The zinc uptake regulation protein poses a problem of mixed chemistry: this site scatters acidic and basic side chains, exposed backbone and a little hydrophobic surface across helices, loops and strands. An antibody has to repay each polar group it covers for the water it displaces. The structures and binding effects here are a prediction model's presumably sensible guesses, and none has been measured.

Target: MTTAPLGGSNTAPVRGRSTRQRAAVAAALDEVDEFRSAQELHDMLKHRGDSVGLTTVYRTLQSLADAGEVDVLRTSDGESVYRRCSSGDHHHHLVCRVCGKAVEVEGPAVEKWAESIASQHGYVNVAHTVEIFGTCESCAASPAP

Starting antibody Fv: VH: QVQLQESGPGLVKPSETLSLTCTVSGFSLRNSVIHWVRQAPGKGLEWLGVINPRGNASYNTPFTSRLTISVDTSKNQFSLKLSSVTAADTAVYYCARSEYGYFDHWGQGTLVTVSS VL: EIVLTQSPDFQSVTPKEKVTITCRASQSVSRYLHWYQQKPDQSPKLLIKHASTLQSGIPSRFSGSGSGTDFTLTINSLEAEDAATYYCQQTDDDLLTFGQGTKLEIK

The predicted pose of the binder on its target:
């Protein structure tokens, strides 16, 4: 069974091979609310019968990240994981290090702290990223030694 | 520092199987795929296939029946096997790393000669 | 399969001259076209990625341009060490392909 990623009956076909491939990767990201690695996303596409290959998945994820369409985090093991942006520009994440579930958080105090530190050192036009890693409630309830 | 090193026999007899190993270090396999490329003497570069650390491989069309690429992540090793070789398979064989499509690091290459 | 055709196949050039090598794709590869340099008895080395982005550590005399089907590698002031074979490569399609190569020699 072929499953083409069709939006609706009113949508014109997307032009070009790379545009279709980009849409397939983006659609796979839309199906989950968790951060996923390129390997996991390729597995998801393969199980859905999509013909998107390894080179395309890795390349497309970088392109989507460059365009600001996905959030990218690097785990403590050095692995890049990706999730579709849900809203806004400046997001901070509370991420489970076990299952990858993420919650977008707002932290006005963190914003003020970052601005204060930058001002104390004479920096202007600052940017920051803050990610909080821990173990979610469901993963913490699992047996551990 | 990123390193890739190909190894294997330099001489293989016709109709036998060519086996090569690429040993990698200095980078996380989790973000990378490994490609195999060969170059016949005096000729250009020919892409053979690619594999990720989970063992998902894809092959260039002419090689789908003869080529197997595999990985042993516990040893940081990627392997290539090409069956039923002929003189046309004489080449320098390279492994190369990619994270974003382009090959940013290449091994030194190993020459394999197919001869009686 | 996307065929990449380089021009010229071979060029003998004088040091300090500007050299231009072209790569034409049989169908659009967007910006996913890369350039490699291979000196005799060495492995290829990445020069330019994504059509125009210079790889870290590569001299600024190398530049790339183009998108879609027509791409150019330029060496603005050729040096003796630039004697090598140059390859373009596309990664827009999962069946990766290389151009046939352009060999540069220095007079």

Numbering is sequential along each chain. Each variant is made from and compared with the working design, the best so far.

## Variant 1

The edit is light-chain Asp94 to Tyr, in CDR-L3. The aspartate lies against target Gly53 and hydrogen-bonds to the backbone of Gly53 and Thr56, plus the Thr56 hydroxyl. Tyrosine is predicted to weaken binding greatly, and the complex cannot be placed reliably. A bulky ring probably cannot reproduce those close polar contacts.

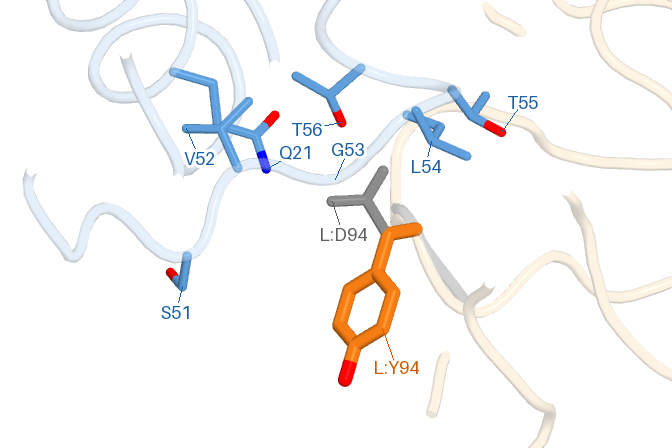
Light-chain Asp94 to Tyr is overlaid on the earlier pose near target Gly53 and Thr56, with the old side chain gray, the new one orange and target residues blue. Dashes in these pictures mark polar contacts in a single prediction; some don't hold up in repeat predictions, and the text doesn't count them.

## Variant 2

Heavy-chain Pro53 to Ala changes a CDR-H2 residue that rests against target Gln39. This variant is superior by the score and becomes the working design. Alanine only grazes Gln39, and some contacts made by heavy-chain Arg30 and light-chain Asp92 disappear, so contacts do not explain the gain. Removing proline may let the loop relax.

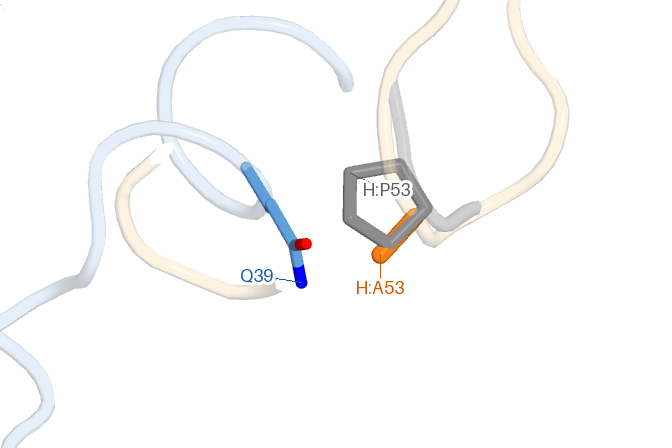
Heavy-chain Pro53 to Ala is shown beside target Gln39.

## Variant 3

Heavy-chain Arg30 to Tyr and Arg54 to Tyr replace CDR-H1 and CDR-H2 residues that form salt bridges with target Glu79 and Asp43, respectively. Together they are predicted to weaken binding. Both rings touch Glu79, and Tyr54 hydrogen-bonds to it, but both bridges go, as does heavy-chain Asn56's bond to target Lys46. New hydrogen bonds here and nearby apparently cannot make up for the lost charge pairing.

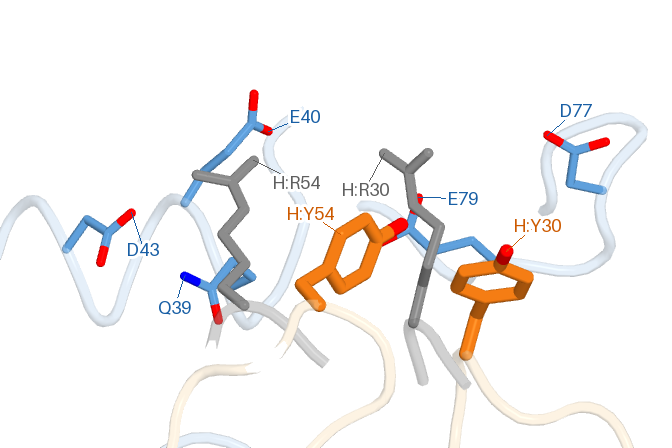
Heavy-chain Arg30 to Tyr and Arg54 to Tyr appear with target Gln39, Asp43 and Glu79.

## Variant 4

Light-chain Asp94 to Asn puts an amide in place of the carboxylate bonded to target Gly53 and Thr56. The result is far inferior by the score, with no dependable binding geometry. Since asparagine is almost the same size, the site likely needs the charge or both acceptor oxygens.

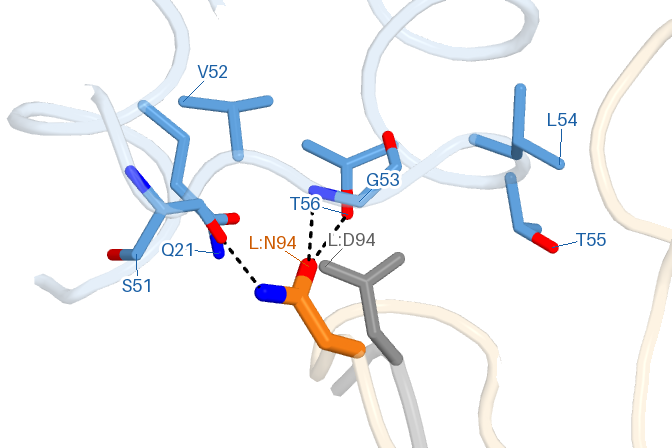
Light-chain Asp94 to Asn is shown near target Gly53, Thr55 and Thr56.

## Variant 5

Light-chain Asp94 to Lys swaps the same partner of target Gly53 and Thr56 for a long, basic residue. A large weakening of binding is predicted, and the docking becomes uncertain. A target helix begins here, and its exposed backbone NH groups should suit an anion much better than a cation.

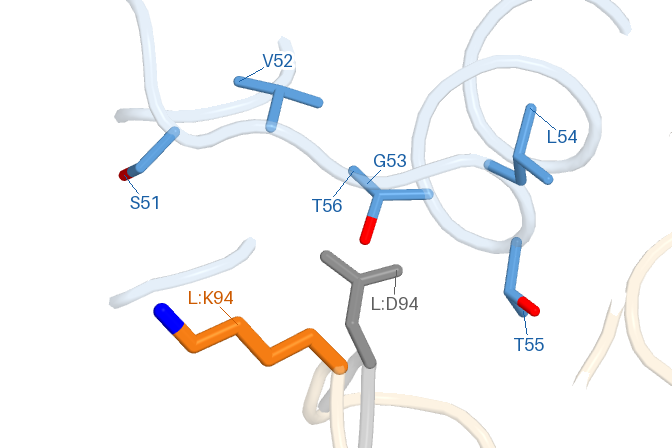
Light-chain Asp94 to Lys is overlaid on the earlier pose beside target Gly53 and Thr56.

## Variant 6

Heavy-chain Ile51 to Val accompanies light-chain Asp94 to His. The CDR-H2 isoleucine just brushes target Leu54, while the aspartate holds target Gly53 and Thr56. By the score the pair is far inferior, and no trustworthy complex emerges. The earlier edits at position 94 make histidine the likelier cause, though valine is not tested separately.

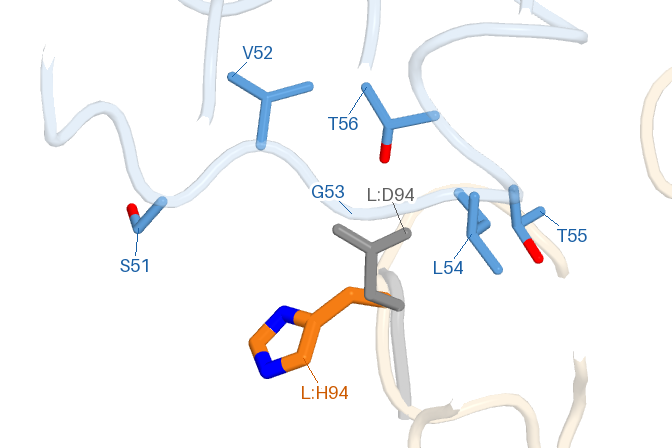
Light-chain Asp94 to His is overlaid on the earlier pose near target Gly53 and Thr56.

## Variant 7

Heavy-chain Arg30 to Ile comes with light-chain Gln27 to Tyr. The arginine pairs with target Glu79, and the CDR-L1 glutamine hydrogen-bonds to target Arg17. Binding is predicted to weaken. Ile30 still touches Glu79 but cannot pair with its charge, and Tyr27 finds no lasting partner. These losses seem to outweigh the salt bridges that light-chain Asp92 gains with target Arg15 and Arg59.

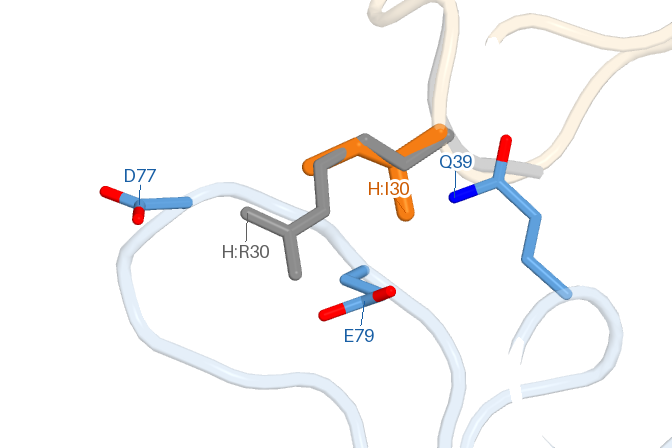
Heavy-chain Arg30 to Ile is drawn with target Gln39, Asp77 and Glu79.

## Variant 8

The edits are heavy-chain Asn31 to Thr and light-chain Leu96 to Thr. The CDR-H1 asparagine hydrogen-bonds to the backbone of target Gly78 and Ser80, and the CDR-L3 leucine leans on target Thr55. This combination is predicted to weaken binding sharply, leaving the antibody's placement unclear. Threonine may be too short for either job, but the two effects cannot be separated.

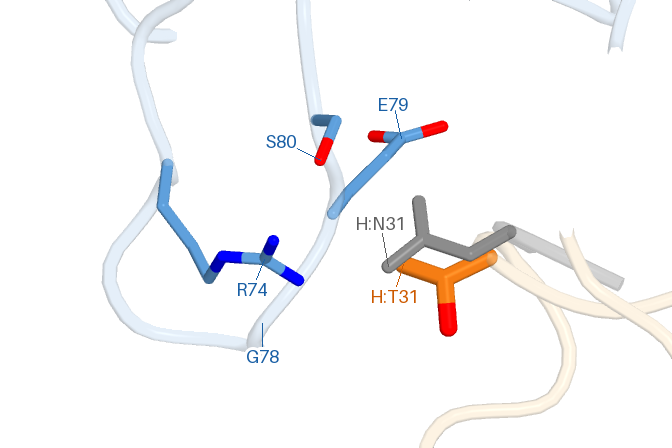
Heavy-chain Asn31 to Thr appears beside target Gly78, Glu79 and Ser80.

## Variant 9

Heavy-chain Val33 to Leu lengthens a CDR-H1 side chain that sits against target Leu54 and Tyr58. It is predicted to strengthen binding and joins heavy-chain Ala53 in the working design. Leucine has the same partners, so its extra carbon probably fills this hydrophobic patch more snugly.

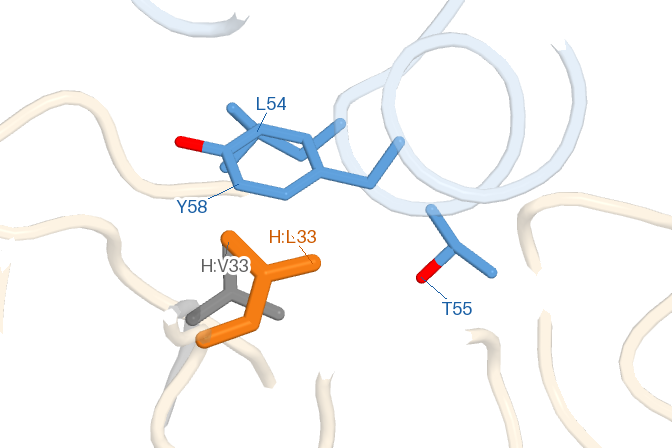
Heavy-chain Val33 to Leu is shown with target Leu54, Thr55 and Tyr58.

## Variant 10

Heavy-chain Ser28 to Thr and Ser58 to Asp are made together. Ser28, in CDR-H1, skims target Asp77 and Gly78, while Ser58, in CDR-H2, has no consistent contact. The pair is superior by the score, and both edits enter the working design.

Thr28 now rests on Gly78, and Asp58 touches target Leu54 and hydrogen-bonds to its backbone. Light-chain Asp94 gives up a backbone bond to target Thr55. A second carboxylate at the start of the helix is a plausible benefit, although either edit could contribute.

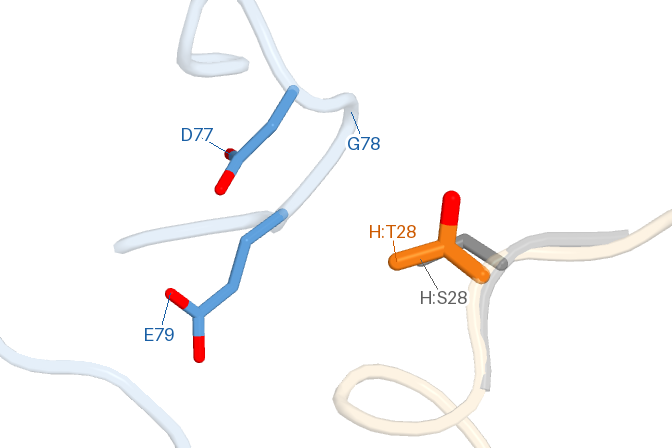
Heavy-chain Ser28 to Thr is drawn near target Asp77, Gly78 and Glu79.

## Variant 11

Light-chain Asp94 to Ser and Leu96 to Phe alter the residue bonded to target Gly53 and Thr56 and the one covering target Thr55. The variant is inferior by the score. Phe96 stays against Thr55, joined by heavy-chain Leu33 and Val50, but Ser94 offers only a backbone hydrogen bond to Thr55. Losing the aspartate's network is the likely cost. The drop is milder than in earlier position 94 variants, perhaps because serine is small or phenylalanine compensates.

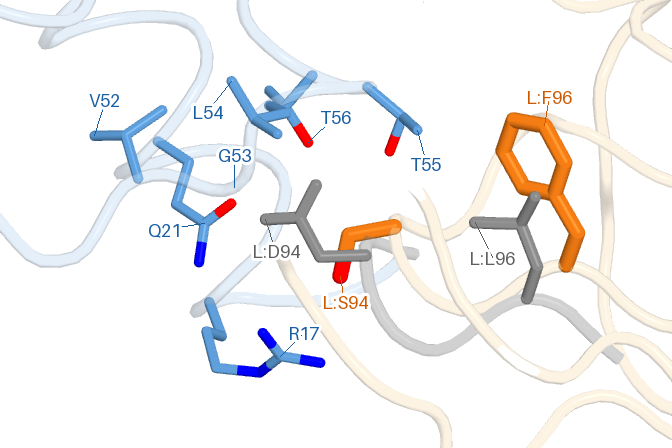
Light-chain Asp94 to Ser and Leu96 to Phe appear with target Gly53, Thr55 and Thr56.

## Variant 12

Heavy-chain Thr28 to Ile replaces the side chain lying on target Gly78 with a larger, nonpolar one. Predicted binding is essentially unchanged, so threonine stays. Isoleucine makes the same contact, suggesting that the hydroxyl matters little.

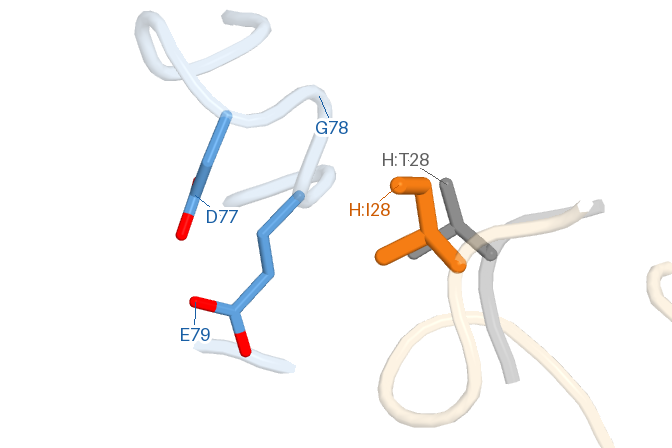
Heavy-chain Thr28 to Ile is shown beside target Asp77, Gly78 and Glu79.

## Variant 13

Heavy-chain Leu33 to His is paired with heavy-chain Ile51 to Phe. The leucine contacts target Leu54 and Tyr58, whereas the isoleucine scarcely reaches Leu54. The variant comes out far inferior by the score, without a credible bound arrangement. Histidine may be too polar for the patch, or phenylalanine may distort CDR-H2.

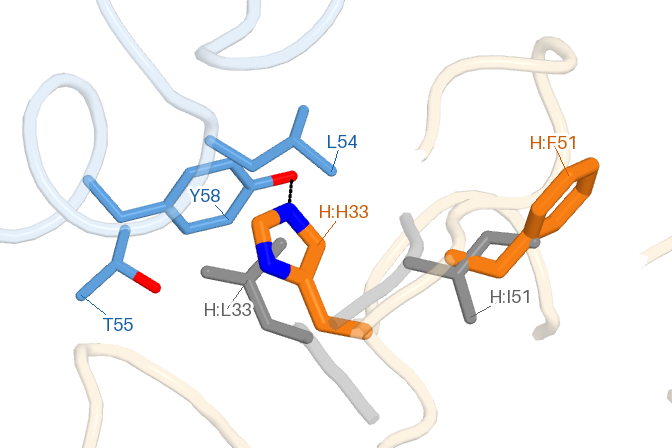
Heavy-chain Leu33 to His and Ile51 to Phe are drawn with target Leu54, Thr55 and Tyr58.

## Variant 14

Heavy-chain Asp58 to Tyr changes the residue bonded to the backbone of target Leu54. The edit is predicted to weaken binding. The new tyrosine has no stable hold on the target, although light-chain Asp94 regains its bond to target Thr55. This supports a role for the aspartate in variant 10's gain, though the ring may carry its own penalty.

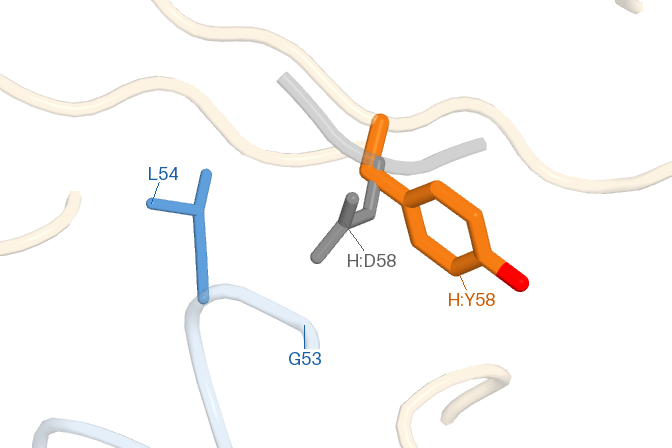
Heavy-chain Asp58 to Tyr appears near target Gly53 and Leu54.

## Variant 15

Heavy-chain Leu33 to Ile moves the branch point of the side chain touching target Leu54 and Tyr58. The two are about level by the score, and leucine stays. Isoleucine keeps both partners, while heavy-chain Asp58 loses its packing against Leu54. Nonpolar volume seems to matter more here than branching.

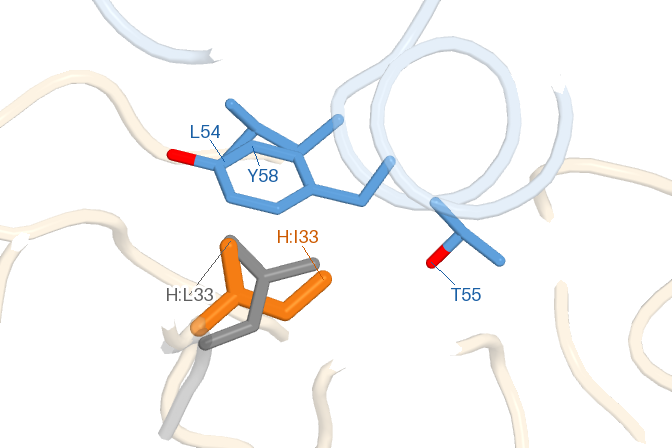
Heavy-chain Leu33 to Ile is shown with target Leu54, Thr55 and Tyr58.

## What this target wants

The best design overall is variant 10: VH: QVQLQESGPGLVKPSETLSLTCTVSGFTLRNSLIHWVRQAPGKGLEWLGVINARGNADYNTPFTSRLTISVDTSKNQFSLKLSSVTAADTAVYYCARSEYGYFDHWGQGTLVTVSS VL: EIVLTQSPDFQSVTPKEKVTITCRASQSVSRYLHWYQQKPDQSPKLLIKHASTLQSGIPSRFSGSGSGTDFTLTINSLEAEDAATYYCQQTDDDLLTFGQGTKLEIK

It carries heavy-chain Ser28 to Thr, Val33 to Leu, Pro53 to Ala and Ser58 to Asp. It is far superior to the start by the score, and its interface is predicted with confidence.

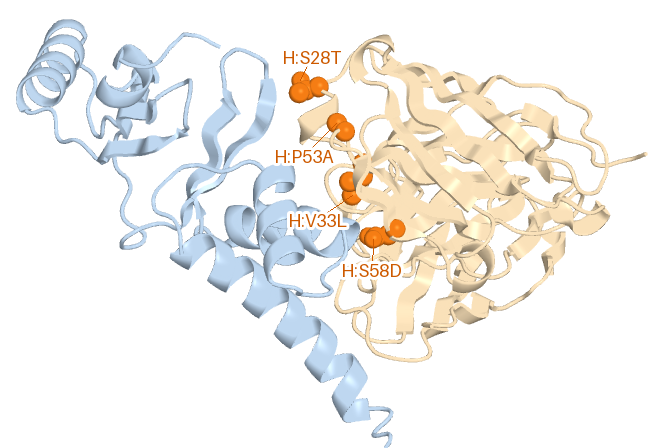
The whole final complex shows the target in pale blue, the binder in pale orange and the side chains that differ from the start as orange spheres.

Most clearly, the predictions favor short acidic side chains around target Gly53 to Thr56: light-chain Asp94 above all, supported by heavy-chain Asp58. Next to them, target Leu54 and Tyr58 suit leucine or isoleucine at heavy-chain 33, while light-chain Leu96 covers target Thr55. Alanine is preferred to proline at heavy-chain 53, and heavy-chain 28 accepts threonine or isoleucine.

On the less direct evidence of paired edits, the predictions also favor heavy-chain Arg30 facing target Asp77 and Glu79, heavy-chain Arg54 facing target Asp43, and heavy-chain Asn31 bonded to the backbone of target Gly78 and Ser80. They argue against replacing either aspartate, trading the salt bridges for neutral bulk, or combining a polar ring at heavy-chain 33 with a larger residue at heavy-chain 51.